Redesigning a nanobody against a bacterial dehydratase, trial by trial

The target is 4a-hydroxytetrahydrobiopterin dehydratase from Mesonia, and the binder is a nanobody, numbered here sequentially along its chain.

Target sequence: MSKLSETEINKRLEKLEGWQFEQNSIQTKFEFENFKETFSIMTRIAFEAEAQQHHPEWTNVFNTLSISLSTHDAGGVTEKDFKMAETIEKLIQTS

Starting nanobody sequence: QVQLVESGGGLVQAGGSLRLSCTASGRTDGTKFMAWFRQAPGKEREFLATVHWRIGRAYYMDSVKGRFTISRDKGKNTVYLQMDSLKPEDTAVYYCTASPRFDNSGAYWGQGTQVTVSS

Predicted structure:
């Protein structure tokens, strides 16, 4: 059992700049320099998502990437969503 | 190769706000992060916040999150630190850095700008 309350979600988001809780998910948006860079980051995220067995809902339009994380089986946001968000931020930090 | 010039420091009353600027010249493809540090009298230099130069993503220490905002303007080669709700303990020399790494290794440093918060 792992669905987080809105209070806990907001507390966690205080430590995760650039993400917001909306529509029962945690969400962020990136704007990169060009499509090649955007696709490269998406590829790295995809490998991590497969390793964690937790996949984002996302939309790429040219150099923008919108990401939404939630856990369908839990009916909301869980620890898995925050773990994935932190992984994504670490990938950005090393780019 | 990178020169950094901070500005915007000064005297401000507690509860007030101040915006620091740091303009880079000679910036190269090697700069990935620009950051702010501070050093209060008698204390060690303290990391505050960093921003990914190309992407604009910001990262903050817990001690300043919610009060300080780092941002950048690529067109002006400038990084900013907006400081709100200032306290006397924020009194320090504030330094700007430009680094190829998130951990600030290999960084170039500015000369610093004094911020003094009076009670």
């Amino acid at each position: 059992m792992s669905k987080l309350s809105e209070t806990e979600i907001n507390k966690r988001l205080e430590k995760l700049e650039g993400w917001q809780f909306e529509q029962n998910s945690i969400q962020t948006k990136f704007e990169f320099e060009n499509f090649k860079e955007t696709f490269s980051i998406m590829t790295r995220i995809a490998f991590e998502a497969e390793a964690q067995q937790h996949h984002p809902e996302w939309t790429n339009v040219f150099n923008t990437l919108s990401i939404s994380l939630s856990t369908h089986d839990a009916g909301g946001v869980t620890e898995k969503d925050f773990k994935m968000a932190e992984t994504i931020e670490k990938l950005i930090q090393t780019s | 190769q990178v020169q950094l010039v901070e500005s915007g420091g000064g005297l401000v009353q507690a509860g007030g706000s101040l915006r620091l600027s740091c303009t880079a010249s000679g910036r190269t493809d090697g700069t990935k992060f620009m950051a702010w540090f501070r050093q209060a009298p008698g204390k060690e230099r303290e990391f505050l916040a960093t921003v990914h130069w190309r992407i604009g993503r910001a990262y903050y220490m817990d001690s300043v999150k919610g009060r300080f905002t780092i941002s950048r303007d690529k067109g002006k080669n400038t990084v900013y630190l907006q400081m709100d709700s200032l306290k006397p303990e924020d009194t320090a020399v504030y330094y700007c850095t430009a680094s190829p790494r998130f951990d600030n290794s290999g960084a170039y440093w500015g000369q610093g700008t004094q911020v003094t918060v009076s009670s």

Both the complexes and the binding outcomes described here are computed from models of nanobody and target together; none of them has been measured.

Trial 1 makes four mutations to the starting design: Phe33→Trp in CDR1, Arg54→Tyr in CDR2, and Phe102→Ser and Asn104→Gly in CDR3. The short version for this set: likely better binding. Phe33 packed against the target's Gln93. Trp33 still does, and it also reaches the target's Ile92 and hydrogen-bonds to the backbone of the target's Ser95. Arg54 held a salt bridge with the target's Glu37. Tyr54 instead packs on the target's Phe32 and Glu33 and hydrogen-bonds to Glu33, while the binder's Lys32 takes over the pairing with Glu37. Phe102 lay against Gln93, whereas Ser102 hydrogen-bonds to that residue's backbone. Position 104 has no steady target contact before or after. Some framework contacts disappear, including a salt bridge from the binder's Lys74 to Glu33. A reasonable inference is that tryptophan's larger aromatic surface and tyrosine's mix of ring and hydroxyl suit this patch, but the four mutations came together and none can claim the gain. All four are carried forward in the new template.

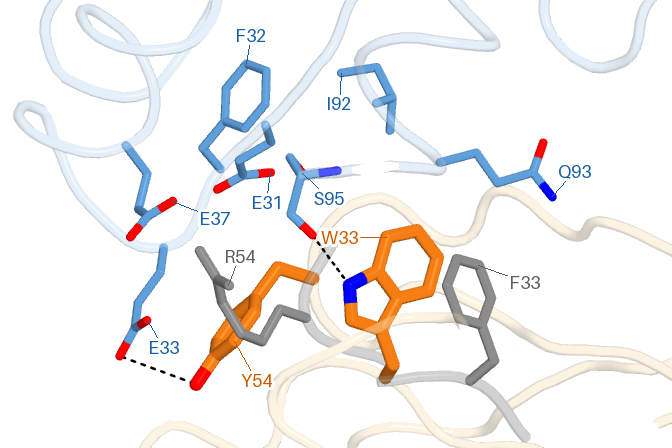
Close-up of Arg54→Tyr and Phe33→Trp, with the old side chains in gray, the new ones in orange and target residues including Phe32, Glu33, Ile92, Gln93 and Ser95 in blue. In every panel, a dashed line is a polar contact in that particular model; only those that persist from model to model count as bonds in the text.

Trial 2 changes Ile55→Lys and Tyr59→Val in CDR2, and Pro100→Ile and Ser102→Arg in CDR3. Within the binder, this set is predicted to decrease affinity for the target sharply. In the template, Ile55 packs on the target's Phe30, Phe32 and Ile92. Tyr59 packs on Gln93 and hydrogen-bonds to Glu89, including that residue's backbone. Ser102 bonds to the backbone of Gln93, and Pro100 only grazes Ser95. With the mutations in place, the model finds no placement it can trust, so there are no new contacts to read. One likely contributor is Lys55, which puts a charge where a greasy side chain had greasy neighbors, though the set can't be pulled apart. The template stays as it was.

Trial 3 is a single mutation in CDR2, Tyr54→Pro. The effect of Tyr54→Pro on binding, judged against the template, is predicted to be a large reduction. Tyr54 packs on the target's Phe32 and Glu33 and hydrogen-bonds to Glu33. Proline has neither an aromatic ring nor a hydroxyl, so it can't replace that combination. The modelled complex with Pro54 is too uncertain to show what takes its place. Because this mutation was made alone, the predicted loss does belong to position 54. The template keeps Tyr54.

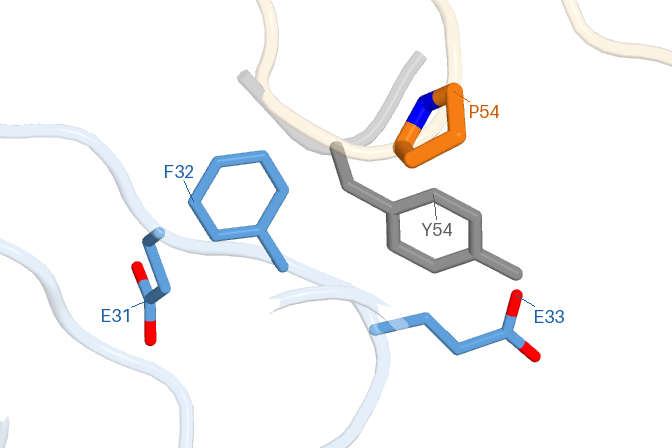
Close-up of Tyr54→Pro beside the target's Glu31, Phe32 and Glu33.

Trial 4 combines Trp33→Met in CDR1 with Tyr54→Phe, Arg57→Lys and Ala58→Ser in CDR2. The short version for this set: likely much worse binding. Trp33 and Tyr54 make the contacts described in trial 1. Arg57 is the busiest residue in the template: it forms a salt bridge with the target's Glu89, hydrogen-bonds to Thr28 and to the backbone of Glu17, and packs along Glu17, Gly18, Phe30 and Glu89. Ala58 contributes a hydrogen bond from its own backbone to Glu17. None of this can be traced in the mutant, whose pose is unreliable. Some of the swaps look modest on paper: Phe54 loses only a hydroxyl, and Lys57 keeps its positive charge. The inference is that the interface tolerates little trimming when several contacts are altered at once. The template is unchanged.

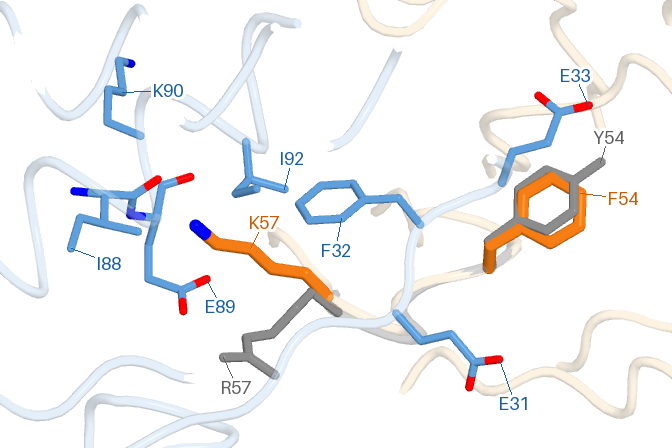
Close-up of Arg57→Lys and Tyr54→Phe, with the variant laid onto the earlier design's pose and target residues including Phe32, Glu33, Glu89 and Ile92 drawn.

Trial 5 makes Ile55→Tyr, Gly56→Lys and Arg57→Tyr in CDR2, plus Ser102→Gly in CDR3. Within the binder, these changes are predicted to lower its affinity for the target by a wide margin. Ile55 sits against the target's Phe30, Phe32 and Ile92, Gly56 lies at the edge of Glu17, Arg57 is paired with Glu89, and Ser102 bonds to the backbone of Gln93. The mutant gives no dependable picture of what replaces them. Chemically, Tyr57 can't supply the positive charge that faced Glu89, and Gly102 has no side chain with which to form the old hydrogen bond. Either loss could hurt, but the trial doesn't say how much each one matters. The template carries on without these mutations.

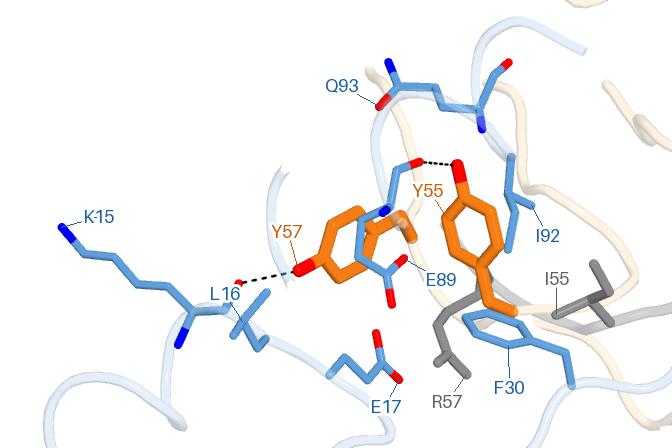
Close-up of Arg57→Tyr and Ile55→Tyr, with target residues including Glu17, Phe30, Glu89, Ile92 and Gln93 drawn.

Trial 6 tests Trp33→Met, Ile55→Lys, Ala58→Lys and Pro100→Leu together. The effect of this set on binding, judged against the template, is predicted to be a strong reduction. It touches Trp33, which packs on the target's Ile92 and Gln93 and bonds to the backbone of Ser95, as well as Ile55 among its greasy neighbors Phe30, Phe32 and Ile92. Ala58's backbone bond to Glu17 and Pro100's slight brush with Ser95 are also at stake. No trustworthy arrangement emerges for the mutant. Lysine at 55 again places a charge among nonpolar side chains, which is a plausible cost, but here too it arrives in company. The template stands.

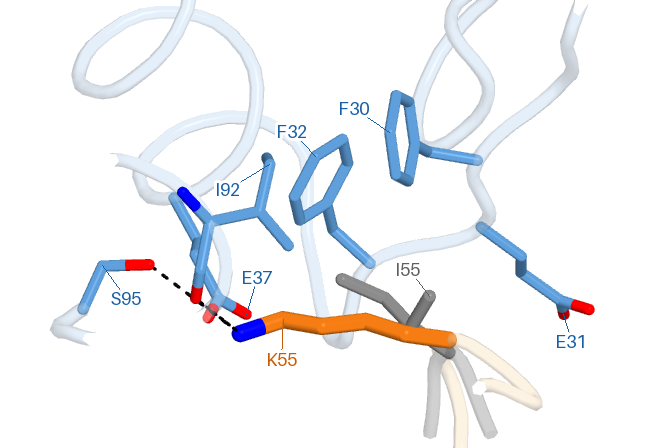
Close-up of Ile55→Lys, with target residues including Phe30, Phe32, Ile92 and Ser95 drawn.

Trial 7 is the single mutation Tyr54→Arg, which restores the starting residue in the current template. The short version for Tyr54→Arg: likely worse binding. This time the complex can be read. Tyr54 packs on the target's Phe32 and Glu33 with a hydrogen bond to Glu33; Arg54 packs on the same two residues and forms a salt bridge with Glu33. On contacts at position 54 alone, that looks like an even trade. The visible loss is next door, where the binder's Ile55 no longer packs on Ile92. The inference is that gaining a charge pair here doesn't make up for losing the tyrosine. The template keeps Tyr54.

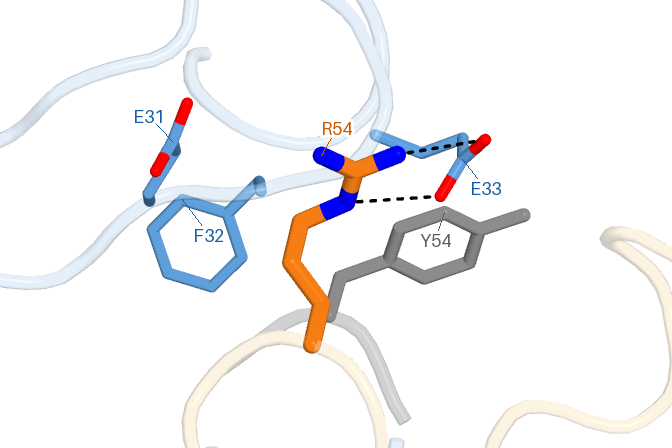
Close-up of Tyr54→Arg beside the target's Glu31, Phe32 and Glu33.

Trial 8 changes Ser105→Asp in CDR3. Within the binder, the Ser105→Asp change is not expected to alter its affinity for the target. Neither the serine nor the aspartate has a steady contact with the target, so a new negative charge at this spot probably has nothing close by to attract or repel. That fits the flat prediction. The template keeps Ser105.

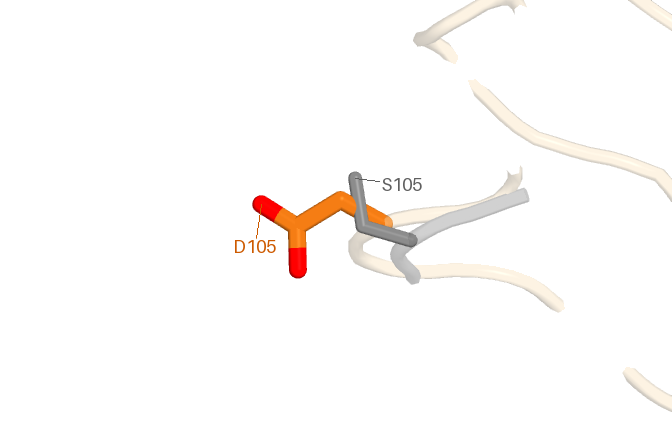
Close-up of Ser105→Asp, where no target residue is close enough to be drawn.

Trial 9 changes Gly56→Ser in CDR2. The effect of Gly56→Ser on binding, judged against the template, is predicted to be a reduction. Gly56 itself does little, just touching the target's Glu17, and Ser56 has no steady contact at all. The difference shows up in its neighbors: Tyr54 loses its hydrogen bond to Glu33, and Arg57 loses its hydrogen bond to the backbone of Glu17. Glycine is the smallest and most flexible residue, so even a small side chain here may shift the loop that positions the two important residues around it. The template keeps Gly56.

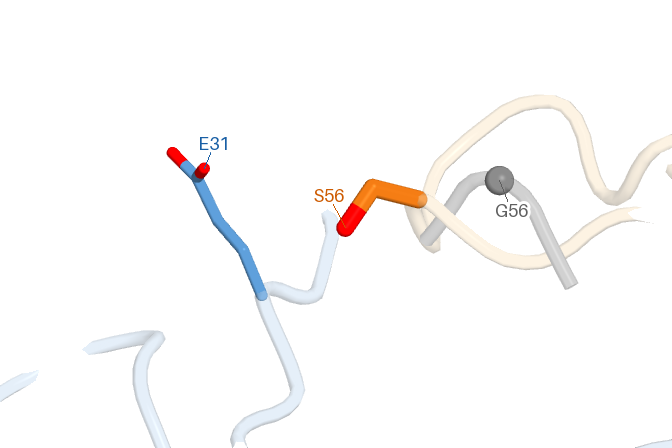
Close-up of Gly56→Ser, with the target's Glu31 drawn.

Trial 10 changes Ile55→Arg on its own. The short version for Ile55→Arg: likely much worse binding. Ile55 packs on the target's Phe30, Phe32 and Ile92, a nonpolar side chain among nonpolar partners. Arginine is longer and charged, and the likely problem is that its charge finds poor company there. The model can't place the mutant with confidence, so its new surroundings remain unknown. Unlike the lysine trials, this one isolates the position, and it supports keeping a positive charge out of it. Ile55 remains in the template.

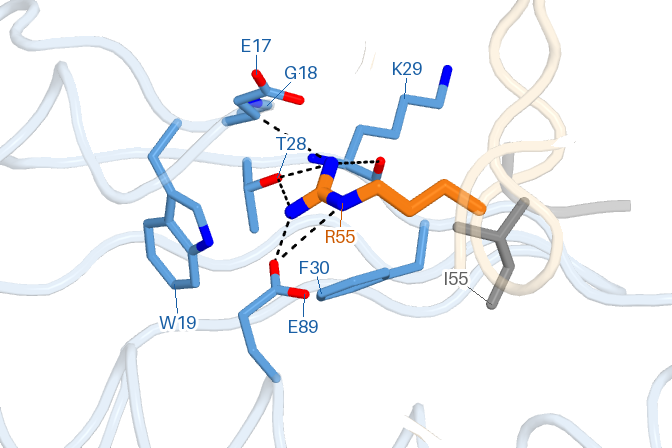
Close-up of Ile55→Arg, with target residues including Glu17, Trp19, Thr28, Phe30 and Glu89 drawn.

Trial 11 changes Tyr59→Arg in CDR2. Within the binder, the Tyr59→Arg change is predicted to cut its affinity for the target heavily. Tyr59 packs on the target's Gln93 and hydrogen-bonds to Glu89 and to that residue's backbone. An arginine near the negatively charged Glu89 might have seemed a fair substitute, yet no reliable pose follows. Opposite charges alone don't appear to rescue the position in the prediction; the loss of tyrosine's aromatic ring may be part of the reason, though the contacts can't confirm it. The template keeps Tyr59.

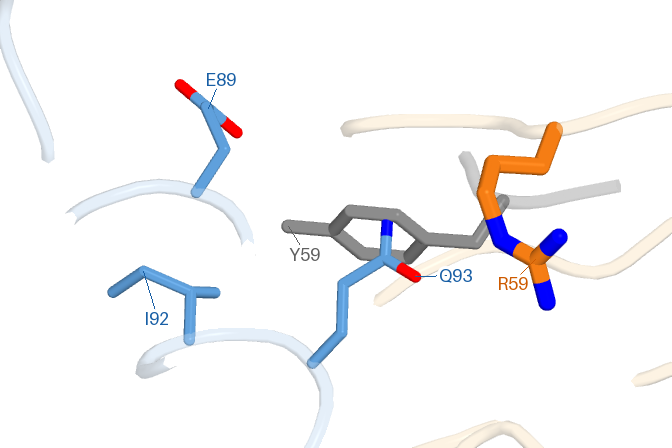
Close-up of Tyr59→Arg beside the target's Glu89, Ile92 and Gln93.

Trial 12 rewrites much of CDR2 with Tyr54→Leu, Ile55→Met, Gly56→Leu and Tyr59→Phe. The effect of this set on binding, judged against the template, is predicted to be a large reduction. Two tyrosines lose their hydroxyls: Tyr54, which bonds to the target's Glu33, and Tyr59, which bonds to Glu89. Ile55→Met stays nonpolar, and Gly56→Leu adds bulk where trial 9 suggests that even serine is unwelcome. The mutant's pose can't be relied on. The inference is that greasy side chains alone don't serve a surface that also presents glutamates, but the separate contributions stay mixed. The template is kept.

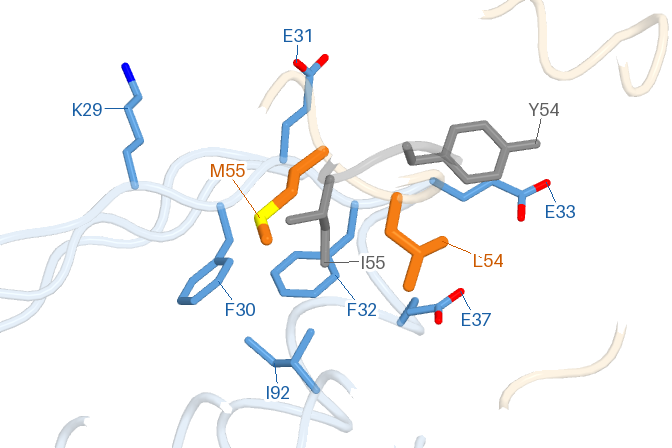
Close-up of Ile55→Met and Tyr54→Leu, with target residues including Phe30, Phe32, Glu33 and Ile92 drawn.

Trial 13 joins Trp33→Tyr, Arg57→Lys, Tyr59→Leu and Ser102→Met. The short version for this set: likely much worse binding. The four positions span all three CDRs. Trp33 covers the target's Ile92 and Gln93, Arg57 pairs with Glu89, Tyr59 bonds to Glu89 and packs on Gln93, and Ser102 bonds to the backbone of Gln93. The mutant's contacts can't be established. Leu59 and Met102 have no side-chain groups suited to replacing the lost hydrogen bonds, which may account for part of the predicted drop. The template goes forward unaltered.

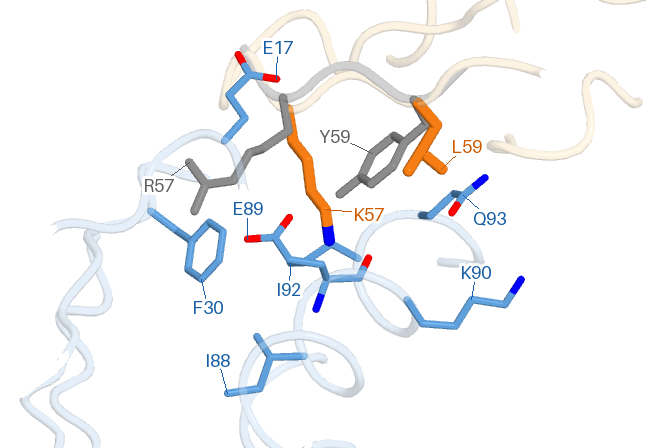
Close-up of Arg57→Lys and Tyr59→Leu, with the variant laid onto the earlier design's pose and target residues including Glu17, Phe30, Glu89 and Gln93 drawn.

Trial 14 changes Met34→Arg in CDR1. Within the binder, the Met34→Arg change is predicted to increase its affinity for the target greatly. Neither Met34 nor Arg34 has a steady contact with the target, so any benefit must be indirect. Around it, Gly30 gains a backbone hydrogen bond to the target's Glu33, Lys32 now packs on Ser95, and Ser102 forms a backbone-to-backbone hydrogen bond with Ser95. Against that, Tyr59 loses its hydrogen bonds to Glu89. Arg34 may help by resettling the neighboring loops, but the contacts don't show how, and the size of the predicted gain is only partly explained. Arg34 joins the template.

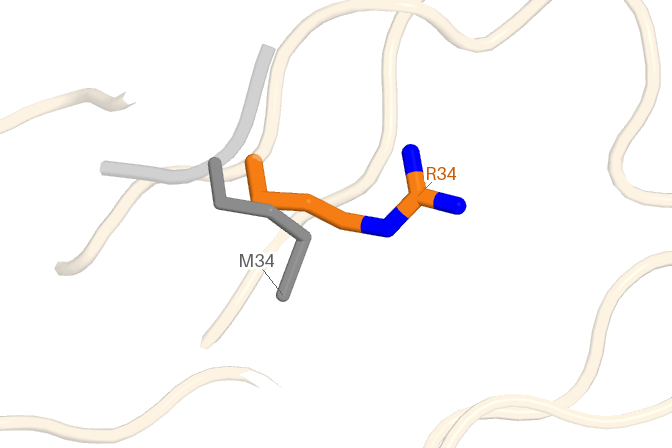
Close-up of Met34→Arg, where no target residue is close enough to be drawn.

Trial 15 changes Arg57→Gln in the new template. The effect of Arg57→Gln on binding, judged against the template, is predicted to be a severe reduction. In this template Arg57 still has its salt bridge with the target's Glu89, its hydrogen bonds to Thr28 and the backbone of Glu17, and its packing along Glu17, Gly18, Phe30 and Glu89. Glutamine is polar but uncharged and shorter, so it can't form that salt bridge, a likely part of the cost. The mutant has no dependable pose, but since the change stands alone, the predicted loss can be assigned to this position. Arg57 stays.

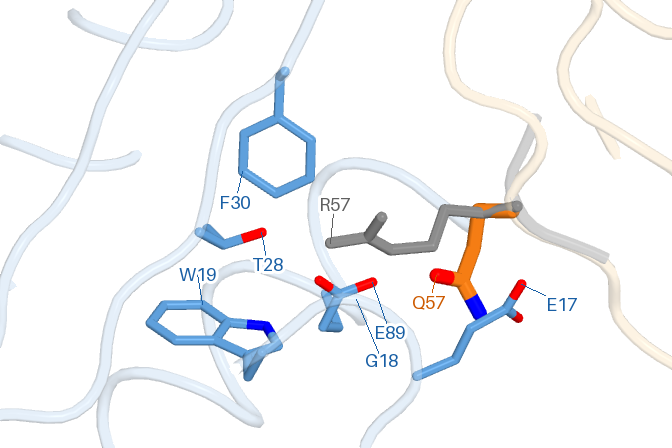
Close-up of Arg57→Gln, with the variant laid onto the earlier design's pose and target residues including Glu17, Gly18, Thr28, Phe30 and Glu89 drawn.

Trial 16 combines Gly30→Pro in CDR1, Gly56→Tyr and Arg57→Lys in CDR2, and Arg101→Leu in CDR3. The short version for this set: likely much worse binding. Gly30's backbone bonds to the target's Glu33, Gly56 skirts Glu17, Arg57 anchors to Glu89, and Arg101 has only a faint contact with Ser95. What becomes of these contacts can't be read from the uncertain mutant model. Swapping flexible glycines for rigid proline and bulky tyrosine could well distort both loops, but the blame can't be divided. The template is retained.

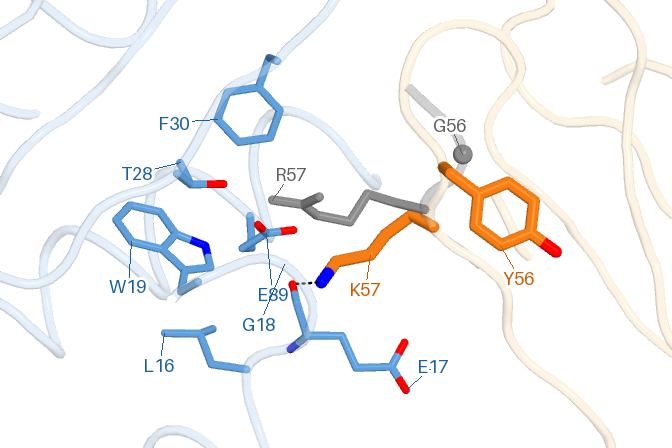
Close-up of Arg57→Lys and Gly56→Tyr, with target residues including Glu17, Gly18, Thr28, Phe30 and Glu89 drawn.

Trial 17 repeats Tyr54→Arg, now with Arg34 in the background. Within the binder, the Tyr54→Arg change is predicted to decrease its affinity for the target drastically. Tyr54 packs on the target's Phe32 and Glu33 and hydrogen-bonds to Glu33, as before. In trial 7 the arginine at least had a readable salt bridge with Glu33; here the pose is lost. One possible reason is that Arg34 adds a positive charge to the same binder, making another one less welcome, but the contacts don't settle it. Tyr54 stays in the template.

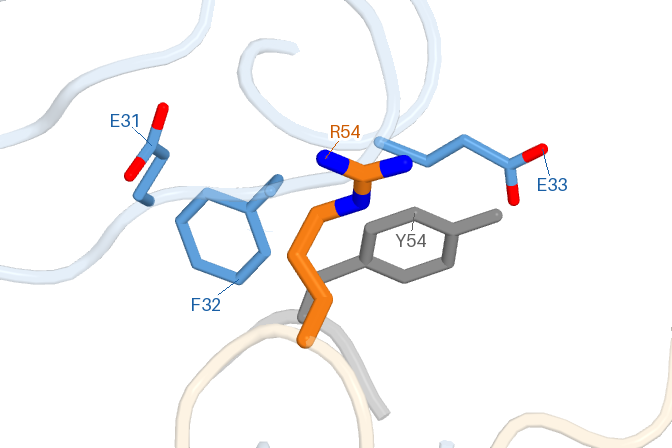
Close-up of Tyr54→Arg in the later template, with the target's Glu31, Phe32 and Glu33 drawn.

Trial 18 changes Ser102→Thr in CDR3. The effect of Ser102→Thr on binding, judged against the template, is predicted to be a large reduction. Ser102 hydrogen-bonds through its side chain to the backbones of the target's Gln93 and Ser95, packs on Thr94, and shares a backbone-to-backbone hydrogen bond with Ser95. Thr102 keeps only the bond to the backbone of Gln93. Threonine still has a hydroxyl, so its extra bulk is the likelier culprit in what seems to be a tight spot. Ser102 is kept.

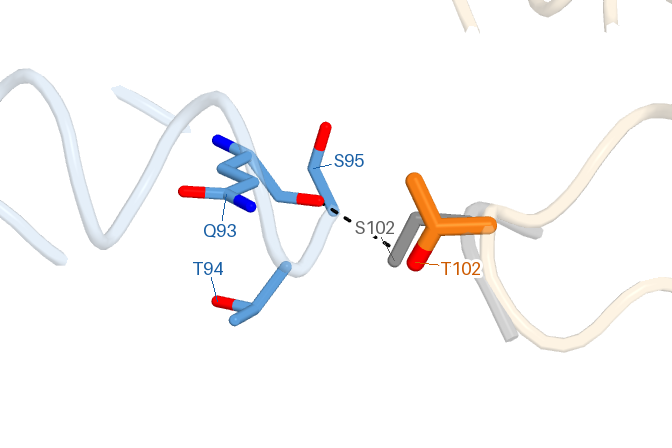
Close-up of Ser102→Thr beside the target's Gln93, Thr94 and Ser95.

Trial 19 brings together Trp33→Leu, Ala58→Asn, Tyr59→Pro and Arg101→Asn. The short version for this set: likely much worse binding. Trp33 packs on the target's Ile92 and Gln93 and bonds to the backbone of Ser95, and Tyr59 packs on Gln93. Ala58 and Arg101 make only marginal contact, with Glu17 and Ser95 respectively. The mutant yields no credible pose. Losing two aromatic side chains that both meet Gln93 is a plausible cause, though not an isolated one. The template remains in place.

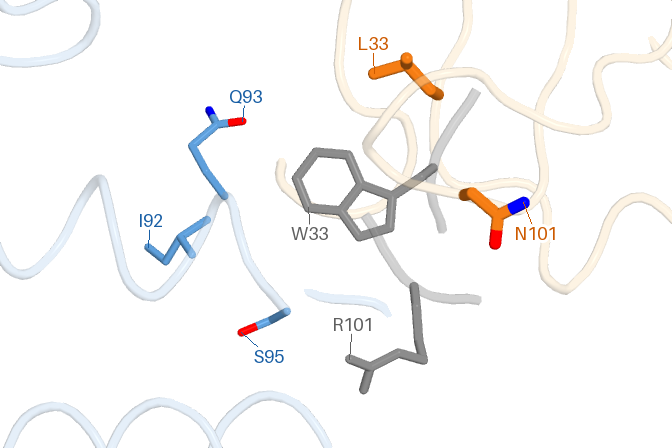
Close-up of Trp33→Leu and Arg101→Asn beside the target's Ile92, Gln93 and Ser95.

The best design overall is therefore the one from trial 14, which differs from the start by Phe33→Trp, Met34→Arg, Arg54→Tyr, Phe102→Ser and Asn104→Gly. It is predicted to bind far better than the starting nanobody, with moderate confidence in its modelled interface.

Final nanobody sequence: QVQLVESGGGLVQAGGSLRLSCTASGRTDGTKWRAWFRQAPGKEREFLATVHWYIGRAYYMDSVKGRFTISRDKGKNTVYLQMDSLKPEDTAVYYCTASPRSDGSGAYWGQGTQVTVSS

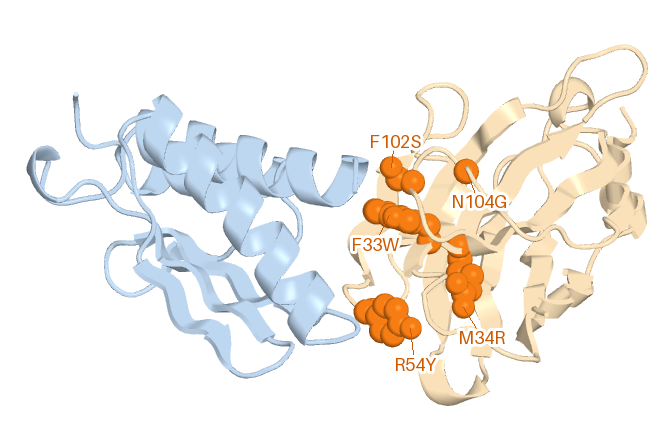
The whole final complex, with the target in pale blue, the binder in pale orange and the side chains that differ from the start as orange spheres.

What does this target want from a binder? The predictions favor a CDR2 that mixes greasy, aromatic and charged side chains in a set order. Position 54 favors tyrosine, which meets the target's Phe32 and Glu33; proline and arginine both fare worse on their own, even when arginine pairs with Glu33. Position 55 favors isoleucine against Phe30, Phe32 and Ile92, and the clearest thing to avoid there is a positive charge. Position 56 favors glycine, since even serine appears to upset its neighbors. Position 57 favors arginine, facing Glu89, Thr28 and Glu17. Glutamine fares far worse there alone, while lysine does so only in mixed sets, so the case against it is weaker. Position 59 favors tyrosine over arginine, although its hydrogen bonds to Glu89 are absent from the final model and may not be essential once Arg34 is present.

Outside CDR2, position 102 favors a small serine at the target's Gln93 to Ser95 stretch, and even threonine looks too much. Tryptophan at 33 suits Ile92, Gln93 and Ser95, but every change there came with others, so that preference is tentative. Arginine at 34 is strongly favored without touching the target, a reminder that residues without a direct contact can matter. Position 105 seems indifferent to aspartate. For further designs, the predictions favor leaving the CDR2 core alone and making changes one at a time, because the large sets here mostly leave their causes tangled.